Substitutions in a minibinder against a type-2 ice-structuring protein-like target

The target is a type-2 ice-structuring protein-like sequence from Syngnathinae, possibly a single domain of the protein.

Target sequence: MLTVSLVVCAMVALATADDPAGDHPHTNVATCPANWKQHNNRCYYFESSTKNWADAEVQCQTMGGNLVSIHNDDEHKFLQTLTQSETWIGGSGCQTPGSFFWIDGTAMTNTVWCPEKPDNTLPECCIQTNSQVGKCWDDVACDTLLPYVCARHL

Starting minibinder: QEIDEDEYEPVFAMIFRFNPETKKIRVSVDYAGELLAEERAGLRAVRTREYDEDRGVPITTIGYYRRR

Modelled complex:
């Protein structure tokens, strides 16, 4: 990784930073960043250090993504390969009682709620995954410190 | 909902801005004080809703408060 970047940078350094087009290849479209795991057309990053939900989302944004959205069982099962503990995902019901949204703006249509969930009562309006034996979703207090998963598109 | 500011002090707030054109939601965090582990289980939350006329988007704020 470092060696590839150095080779690319060294090719015209003497003349001027004379990258002929001033345009770099769209390498972030081709592969996931280092330490991110690819699944289909998304890259995923599990962070084991803990944050409240909003700080976790802000951190994912600095890394070019959002807290993860989950749209089907395949993605739900893939997420279980990244983490087995209660973990923040990008779902929130804080905005409107009775409604949940993905922070990345994608539609929330398939859900894996734990039995008798969601409660959607303040302060419990942020979604964690890997709750209970079923590894299902629970809406919990957003100030809870949990590890989290970020996702971004290739 | 209103909070008794003589009895409660703010800790932090989450601010959600919905963009109706793109359908995207942005969240930001405003901290007012240090959040201590022993105080997390007692925080009260208050939801307020307003419209940001300068930006043309609805705003939802969830304020978190602890007892003084």
């Amino acid at each position: 990784m470092l060696t590839v970047s150095l080779v690319v940078c060294a090719m015209v350094a003497l003349a001027t930073a004379d990258d002929p087009a001033g345009d770099h290849p769209h390498t972030n479209v081709a592969t996931c960043p280092a330490n991110w795991k690819q699944h289909n057309n998304r890259c995923y990053y599990f962070e084991s250090s803990t944050k409240n939900w909003a700080d976790a989302e802000v951190q994912c944004q600095t890394m070019g993504g959002n807290l993860v959205s989950i749209h089907n069982d395949d993605e739900h099962k893939f997420l279980q390969t990244l983490t087995q503990s209660e973990t923040w995902i990008g779902g929130s019901g804080c905005q409107t009682p009775g409604s949940f949204f993905w922070i990345d703006g994608t539609a929330m249509t398939n859900t894996v709620w734990c039995p008798e969930k969601p409660d959607n009562t303040l302060p419990e309006c942020c979604i964690q995954t890997n709750s209970q034996v079923g590894k299902c979703w629970d809406d919990v207090a957003c100030d809870t410190l949990l590890p989290y998963v970020c996702a971004r598109h290739l | 909902q209103e909070i008794d500011e003589d009895e409660y002090e703010p800790v932090f707030a989450m601010i959600f801005r919905f963009n109706p054109e793109t359908k995207k939601i942005r969240v930001s965090v405003d901290y007012a004080g240090e959040l201590l582990a022993e105080e997390r289980a007692g925080l009260r939350a208050v939801r307020t809703r307003e419209y940001d006329e300068d930006r043309g988007v609805p705003i939802t704020t969830i304020g978190y408060y602890r007892r003084r």

All structures and binding outcomes described here are computed predictions, not measurements.

Trial 1 makes M14R in the starting design, which serves as the parent until a variant outperforms it. Binder Met14, on the first strand, packs against target Ala54 and Cys142. Following M14R, predicted binding is greatly reduced. The variant has no reliable docked arrangement, so there are no new contacts to read. Arginine probably brings a bulky, charged tip into a spot that suits a slender, neutral chain.

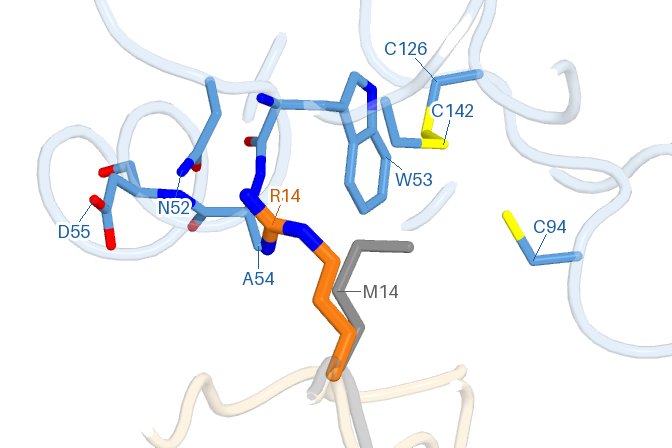
M14R is overlaid on the parent's pose near target Ala54 and Cys142, with the old side chain gray, the new one orange and target residues blue. Throughout, dashed lines are the polar contacts of just the one model drawn; the text goes by what most predictions agree on, which may be fewer bonds.

Trial 2 is R40Y, on the binder's helix, where Arg40 lies against target Leu145. The variant is predicted to perform worse than the parent, and its position on the target becomes uncertain. Tyrosine can pack against leucine in principle, so the loss may reflect arginine's flexible reach or its positive charge.

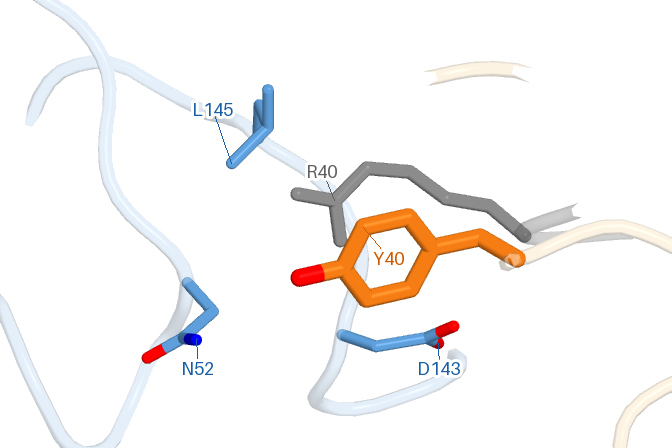
R40Y is overlaid on the parent's pose beside target Asp143 and Leu145.

Trial 3, R40L, puts an aliphatic side chain in place of the same arginine next to target Leu145. With the parent as the baseline, R40L lowers predicted affinity, again without a dependable binding mode. Matching a hydrophobic neighbor with a hydrophobic residue is apparently not enough here.

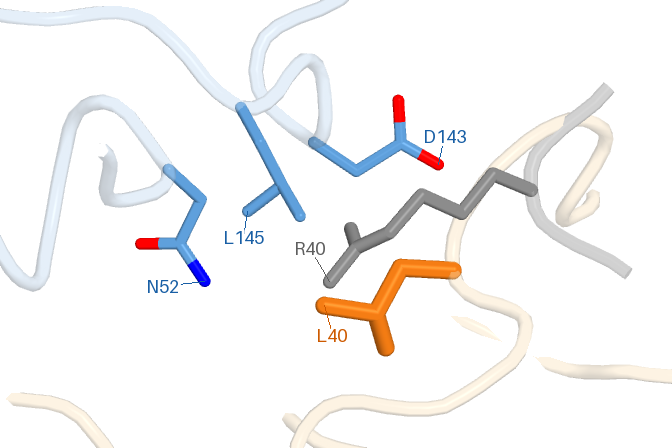
R40L is shown with target Asn52, Asp143 and Leu145.

Trial 4 makes V46M on the binder's third strand, where Val46 only grazes target Leu122. Following V46M, predicted binding is essentially unaltered, and the parent stays. Met46 finds no consistent partner on the target, which suggests that this position is peripheral and extra length adds little.

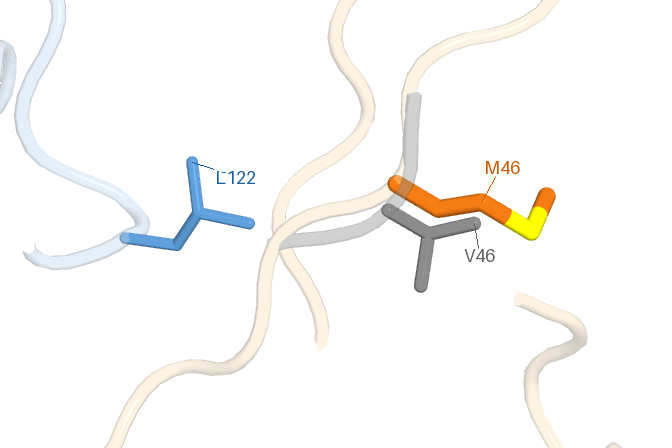
V46M is shown with target Leu122.

Trial 5 is R47K/R49E, both on the third strand. Binder Arg47 hydrogen-bonds to the backbone of target Cys94 and packs against Pro97 and Leu122, while binder Arg49 hydrogen-bonds to the target's Gln95 backbone and to Thr96. The variant is predicted to perform worse than the parent, and its docking is unresolved. Lysine keeps the charge but lacks the flat, multi-donor guanidinium group, and glutamate cannot donate to a backbone carbonyl. Either change could be responsible.

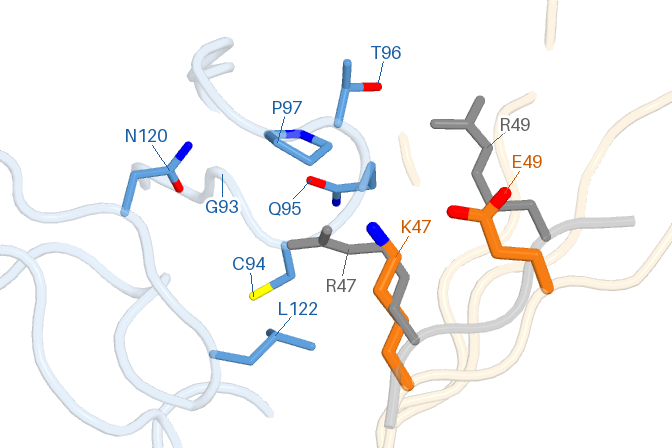
R47K/R49E is shown with target Cys94, Gln95, Thr96, Pro97 and Leu122.

Trial 6 combines M14E/A37E. Binder Met14 rests on target Ala54 and Cys142, and Ala37, in the binder's helix, has no regular contact with the target. Relative to the parent, the pair lowers predicted affinity and leaves the complex poorly defined. Burying a carboxylate against nonpolar side chains is the likelier cost, though A37E cannot be excluded.

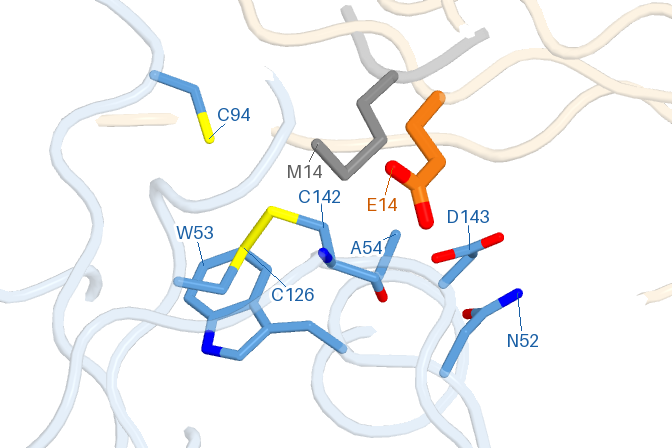
M14E is shown with target Ala54, Cys142 and Asp143.

Trial 7 is M14R/T60S, changing the methionine on target Ala54 and Cys142 together with binder Thr60, which packs against target Gln95 from the fourth strand. Following M14R/T60S, predicted binding is greatly reduced, with no trustworthy placement of the binder. M14R alone already causes a large loss, so we learn only that removing the threonine's methyl group does not rescue it.

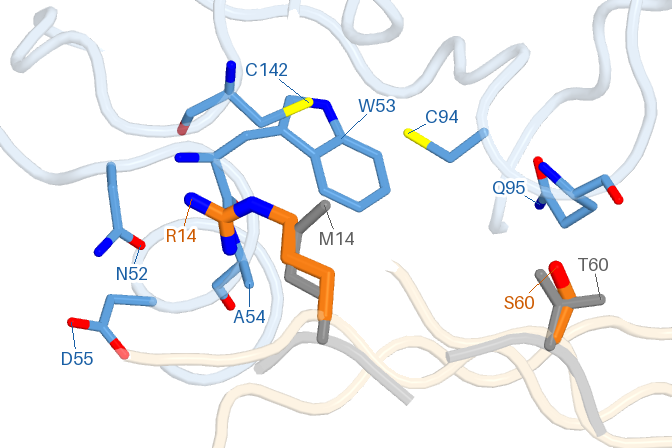
M14R/T60S is overlaid on the parent's pose near target Ala54, Gln95 and Cys142.

Trial 8 makes V29P/R49T. Binder Val29, on the second strand, touches target Ala54, and binder Arg49 makes its hydrogen bonds to target Gln95 and Thr96. The variant is predicted to perform better than the parent and replaces it. Pro29 keeps Ala54 and also reaches Val58 on the same target helix, while Thr49 makes no lasting contact. The proline ring may fit this small nonpolar patch more fully, but neither substitution is isolated. The Arg49 hydrogen bonds are evidently dispensable in this combination.

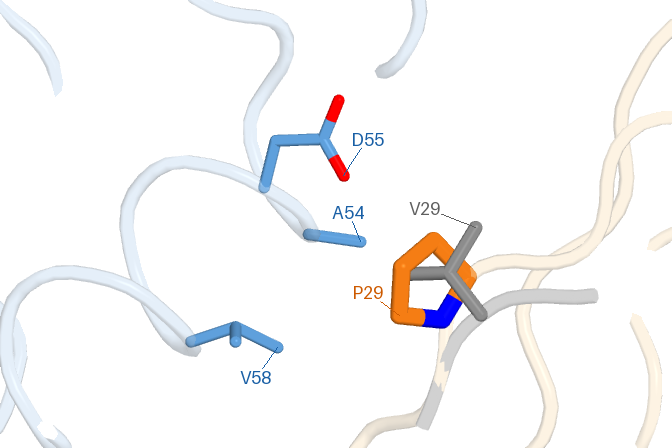
V29P is shown with target Ala54, Asp55 and Val58.

Trial 9 adds M14L/K24R to the new parent. Here binder Met14 contacts target Ala54, Cys126 and Cys142, and Lys24, on the binder's second strand, only brushes target Asp104 and Gly105. Against that baseline, the pair lowers predicted affinity. Leu14 keeps Ala54 and Cys142 but loses Cys126, while Arg24 gains a hydrogen bond to the Asp104 backbone. The shorter, branched leucine may fill the site less well than methionine, although this trial alone cannot separate the substitutions.

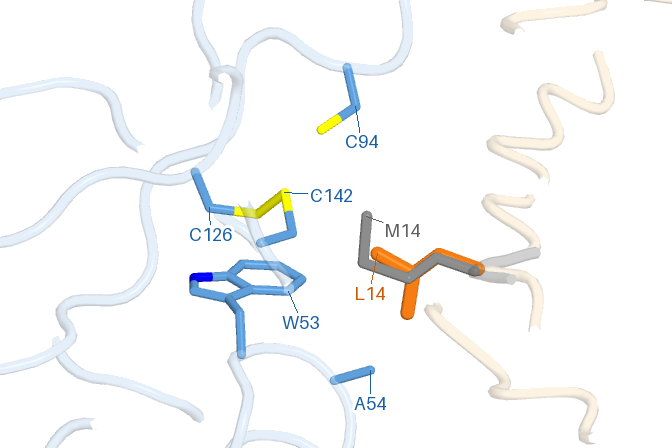
M14L is shown with target Ala54, Cys126 and Cys142.

Trial 10 is M14Y/Y64M. Binder Met14 sits on the same alanine and cysteines of the target, and Tyr64, on the binder's fourth strand, packs against target Pro123 and hydrogen-bonds to its backbone. Following M14Y/Y64M, predicted binding is greatly reduced, and no convincing complex emerges. A rigid ring may crowd position 14, while methionine at 64 gives up both ring and hydroxyl. Their shares of the loss are unknown.

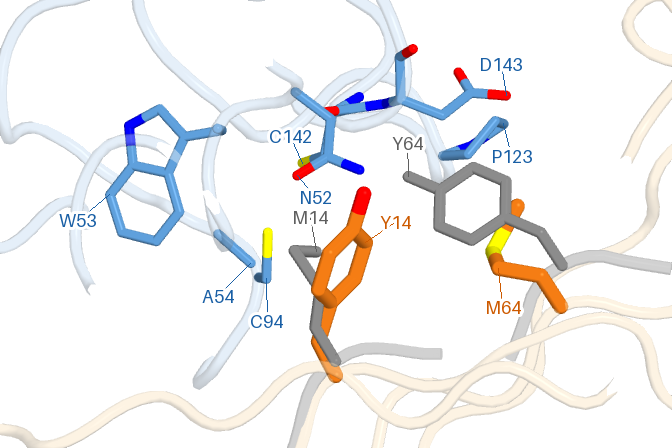
M14Y/Y64M is shown with target Ala54, Pro123 and Cys142.

Trial 11 makes K24R alone, at the binder lysine that skims target Asp104 and Gly105. The variant is predicted to perform far better than the parent and is carried forward. Arg24 hydrogen-bonds to the Asp104 backbone, and the interface shifts around it. Binder Phe18 picks up target Gln95 and Phe101, and binder Met14 picks up target Asn52. In exchange, binder Phe16 leaves target Gln95, binder Ala45 leaves target Leu122, and binder Tyr64 loses its hydrogen bond to target Pro123.

Arginine's reach and additional donors probably help it anchor this target loop. Since trial 9 has the same parent and the same Arg24 hydrogen bond, its loss can now be assigned to M14L. Even a conservative hydrophobic exchange at position 14 can outweigh a large gain elsewhere.

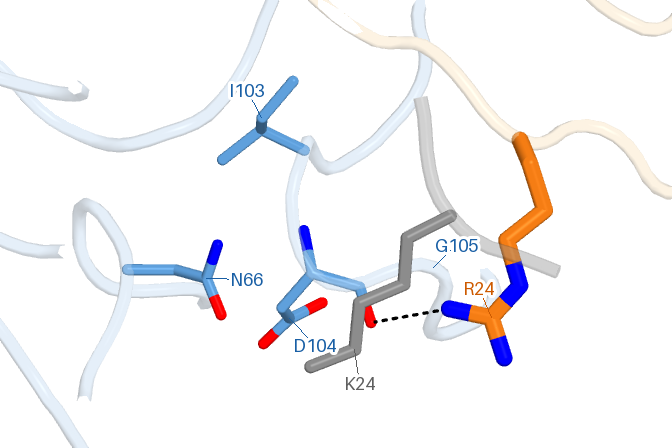
K24R is shown with target Ile103, Asp104 and Gly105.

Trial 12 is R47L, at the binder arginine that bonds to the target's Cys94 backbone and lies along Pro97 and Leu122. With the parent as the baseline, R47L sharply lowers predicted affinity, and the docking becomes unreliable. Leucine offers nonpolar surface but neither the length nor a hydrogen-bond donor. Together with the lysine-containing variant in trial 5, this suggests a need for arginine's particular geometry.

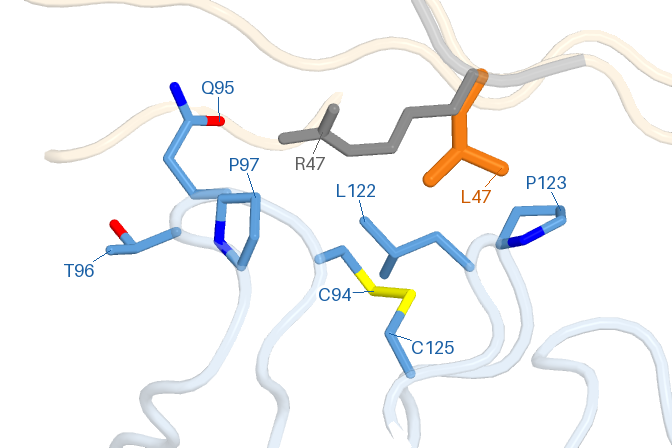
R47L is overlaid on the parent's pose near target Cys94, Pro97 and Leu122.

Trial 13 makes Y31R/I59H. Binder Tyr31, on the second strand, hydrogen-bonds to target Asn52 and Asp55 and packs against the latter, while Ile59, on the binder's fourth strand, has no persistent target contact. Following Y31R/I59H, predicted binding is greatly reduced, and the binder cannot be placed with confidence. Arginine might seem a natural partner for Asp55, but it may not reproduce the way the ring packs and positions its hydroxyl. His59 could also disturb the binder's own fold.

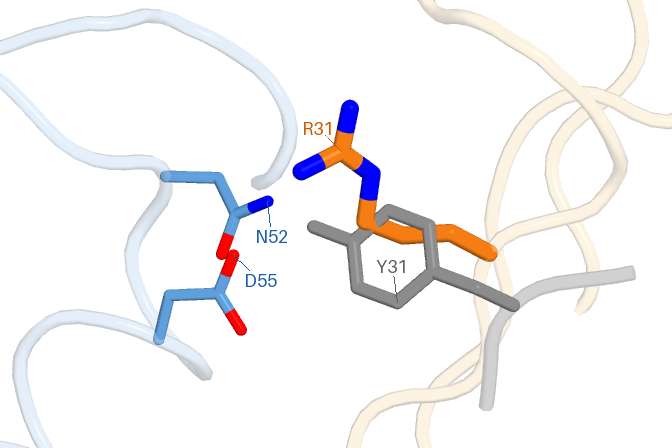
Y31R is shown with target Asn52 and Asp55.

Trial 14, F18Y/Y64F, adds a hydroxyl to one ring and removes it from another. Binder Phe18, on the first strand, packs against target Gln95 and Phe101, and binder Tyr64 now rests on target Asp143. The variant is predicted to perform worse than the parent. Tyr18 no longer holds the target, whereas Phe64 keeps Asp143 and adds Pro123. Among other shifts, binder Phe16 takes over Gln95 and Phe101, and binder Lys23 loses Phe101. The contacts point toward Tyr18 as the problem, without isolating it.

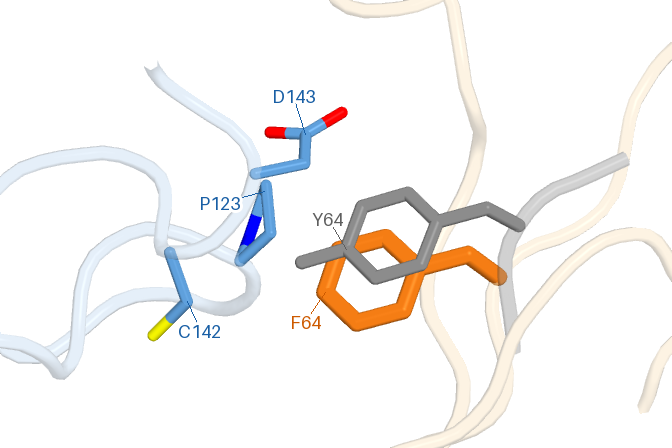
Y64F is shown with target Pro123, Cys142 and Asp143.

Trial 15 is F12L, on the binder's first strand, where Phe12 packs against target Asp143. Relative to the parent, F12L raises predicted affinity, and the variant becomes the new parent. Leu12 itself makes only glancing contact with target Asn52, and the gains lie elsewhere. Binder Met14 reaches target Asp143, binder Lys23 meets target Gly105, and binder Ile25 forms a backbone-to-backbone hydrogen bond with target Ile103. Removing the bulky ring plausibly lets the binder settle more favorably along the target.

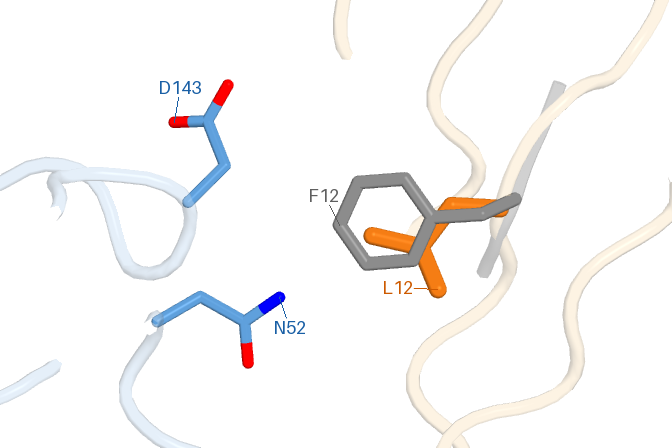
F12L is shown with target Asn52 and Asp143.

Trial 16 makes R40Q at the binder arginine lying against target Leu145. Following R40Q, predicted binding is greatly reduced. Gln40 still packs against Leu145, but more distant contacts disappear: binder Phe18 with target Thr96, binder Lys23 with target Gly105, and the backbone bond between binder Ile25 and target Ile103. The local packing does not explain this loss. Tyrosine, leucine and glutamine all lack arginine's charge, so attraction to the nearby target Asp143 is one possibility, although the parent shows no salt bridge there.

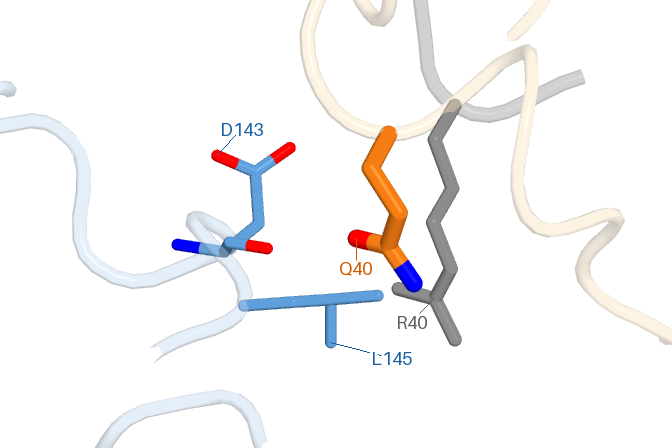
R40Q is shown with target Asp143 and Leu145.

Trial 17 is F16Y/A45I. Binder Phe16, on the first strand, packs against target Trp53 and Cys94, and Ala45, on the binder's third strand, is at the edge of contact with target Pro123. The variant is predicted to perform far worse than the parent. Tyr16 keeps the old partners and adds Gln95, and Ile45 packs against Pro123. Binder Arg24 also gains a hydrogen bond to target Asn66, and binder Arg40 a salt bridge to target Asp143.

However, binder Met14 loses Asp143, and binder Phe18 loses Gln95 and Thr96. Either enlarged side chain may be pushing the binder out of its preferred seat, which would explain why new contacts fail to make a better interface.

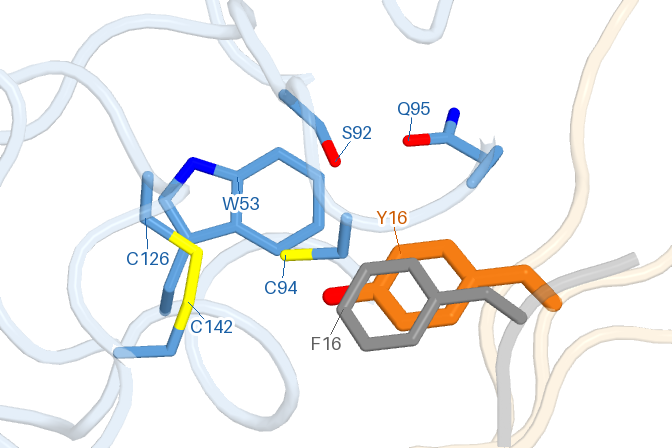
F16Y is shown with target Trp53, Cys94 and Gln95.

Trial 18 makes T60L, where binder Thr60 lies against target Gln95. With the parent as the baseline, T60L sharply lowers predicted affinity and leaves no well-defined complex. Leucine may be too large for this spot, and it also gives up threonine's hydroxyl and the beta-branching that suits a strand.

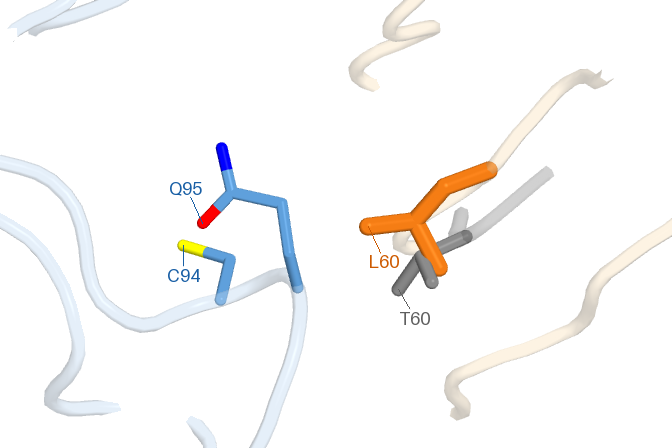
T60L is shown with target Cys94 and Gln95.

Trial 19 is F18Y alone, with binder Phe18 now packed against target Gln95, Thr96 and Phe101. Following F18Y, predicted binding is reduced. As in trial 14, Tyr18 fails to keep hold of the target. Binder Lys23 also loses target Gly105, though binder Ile62 gains target Cys125. The hydroxyl alone is enough to cause a loss, probably because it lacks room or a partner where the plain ring fits.

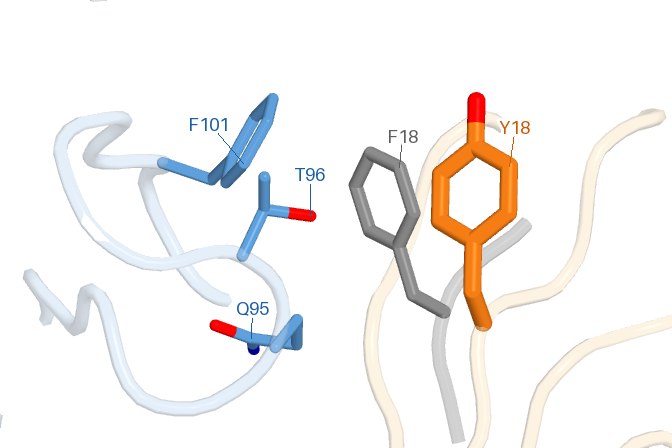
F18Y is shown with target Gln95, Thr96 and Phe101.

The best design overall is the one from trial 15, carrying F12L/K24R/V29P/R49T. It is predicted to bind far better than the starting design, and its interface is modelled with confidence.

Final minibinder: QEIDEDEYEPVLAMIFRFNPETKRIRVSPDYAGELLAEERAGLRAVRTTEYDEDRGVPITTIGYYRRR

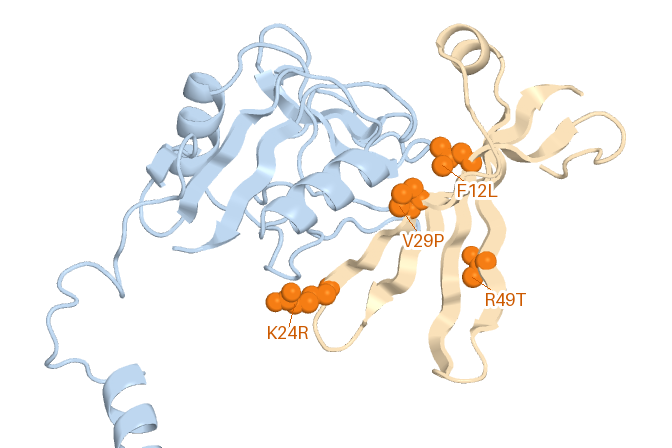
The final complex has the target in pale blue and the binder in pale orange, with side chains that differ from the start as orange spheres.

For this target, the predictions favor a sheet of closely fitted, largely nonpolar side chains. Binder position 14 prefers slender, neutral methionine against target Ala54 and Cys142. Phenylalanine suits position 18 against target Gln95, Thr96 and Phe101, and is the safer choice at 16 against target Trp53 and Cys94. Binder Ile25, Val27 and Ile62, which are never varied, extend this packing, with Ile25 also pairing its backbone with target Ile103. Proline at 29 fits target Ala54 and Val58, though its benefit is seen only alongside R49T.

Around that surface, the predictions favor arginine at binder positions 24 and 47, for the target backbone at Asp104 and Cys94, and at 40, beside target Leu145. They favor a compact threonine at 60 against target Gln95, and leucine over phenylalanine at 12. On weaker evidence from paired substitutions, tyrosine is worth keeping at 31, for target Asn52 and Asp55, and at 64, against target Asp143. Binder positions 46 and 49 need no target contact. The things to avoid are charge, branching or a ring at 14, a hydroxyl at 18, leucine at 60, and replacing the arginines at 40 and 47 merely because their target neighbors are hydrophobic.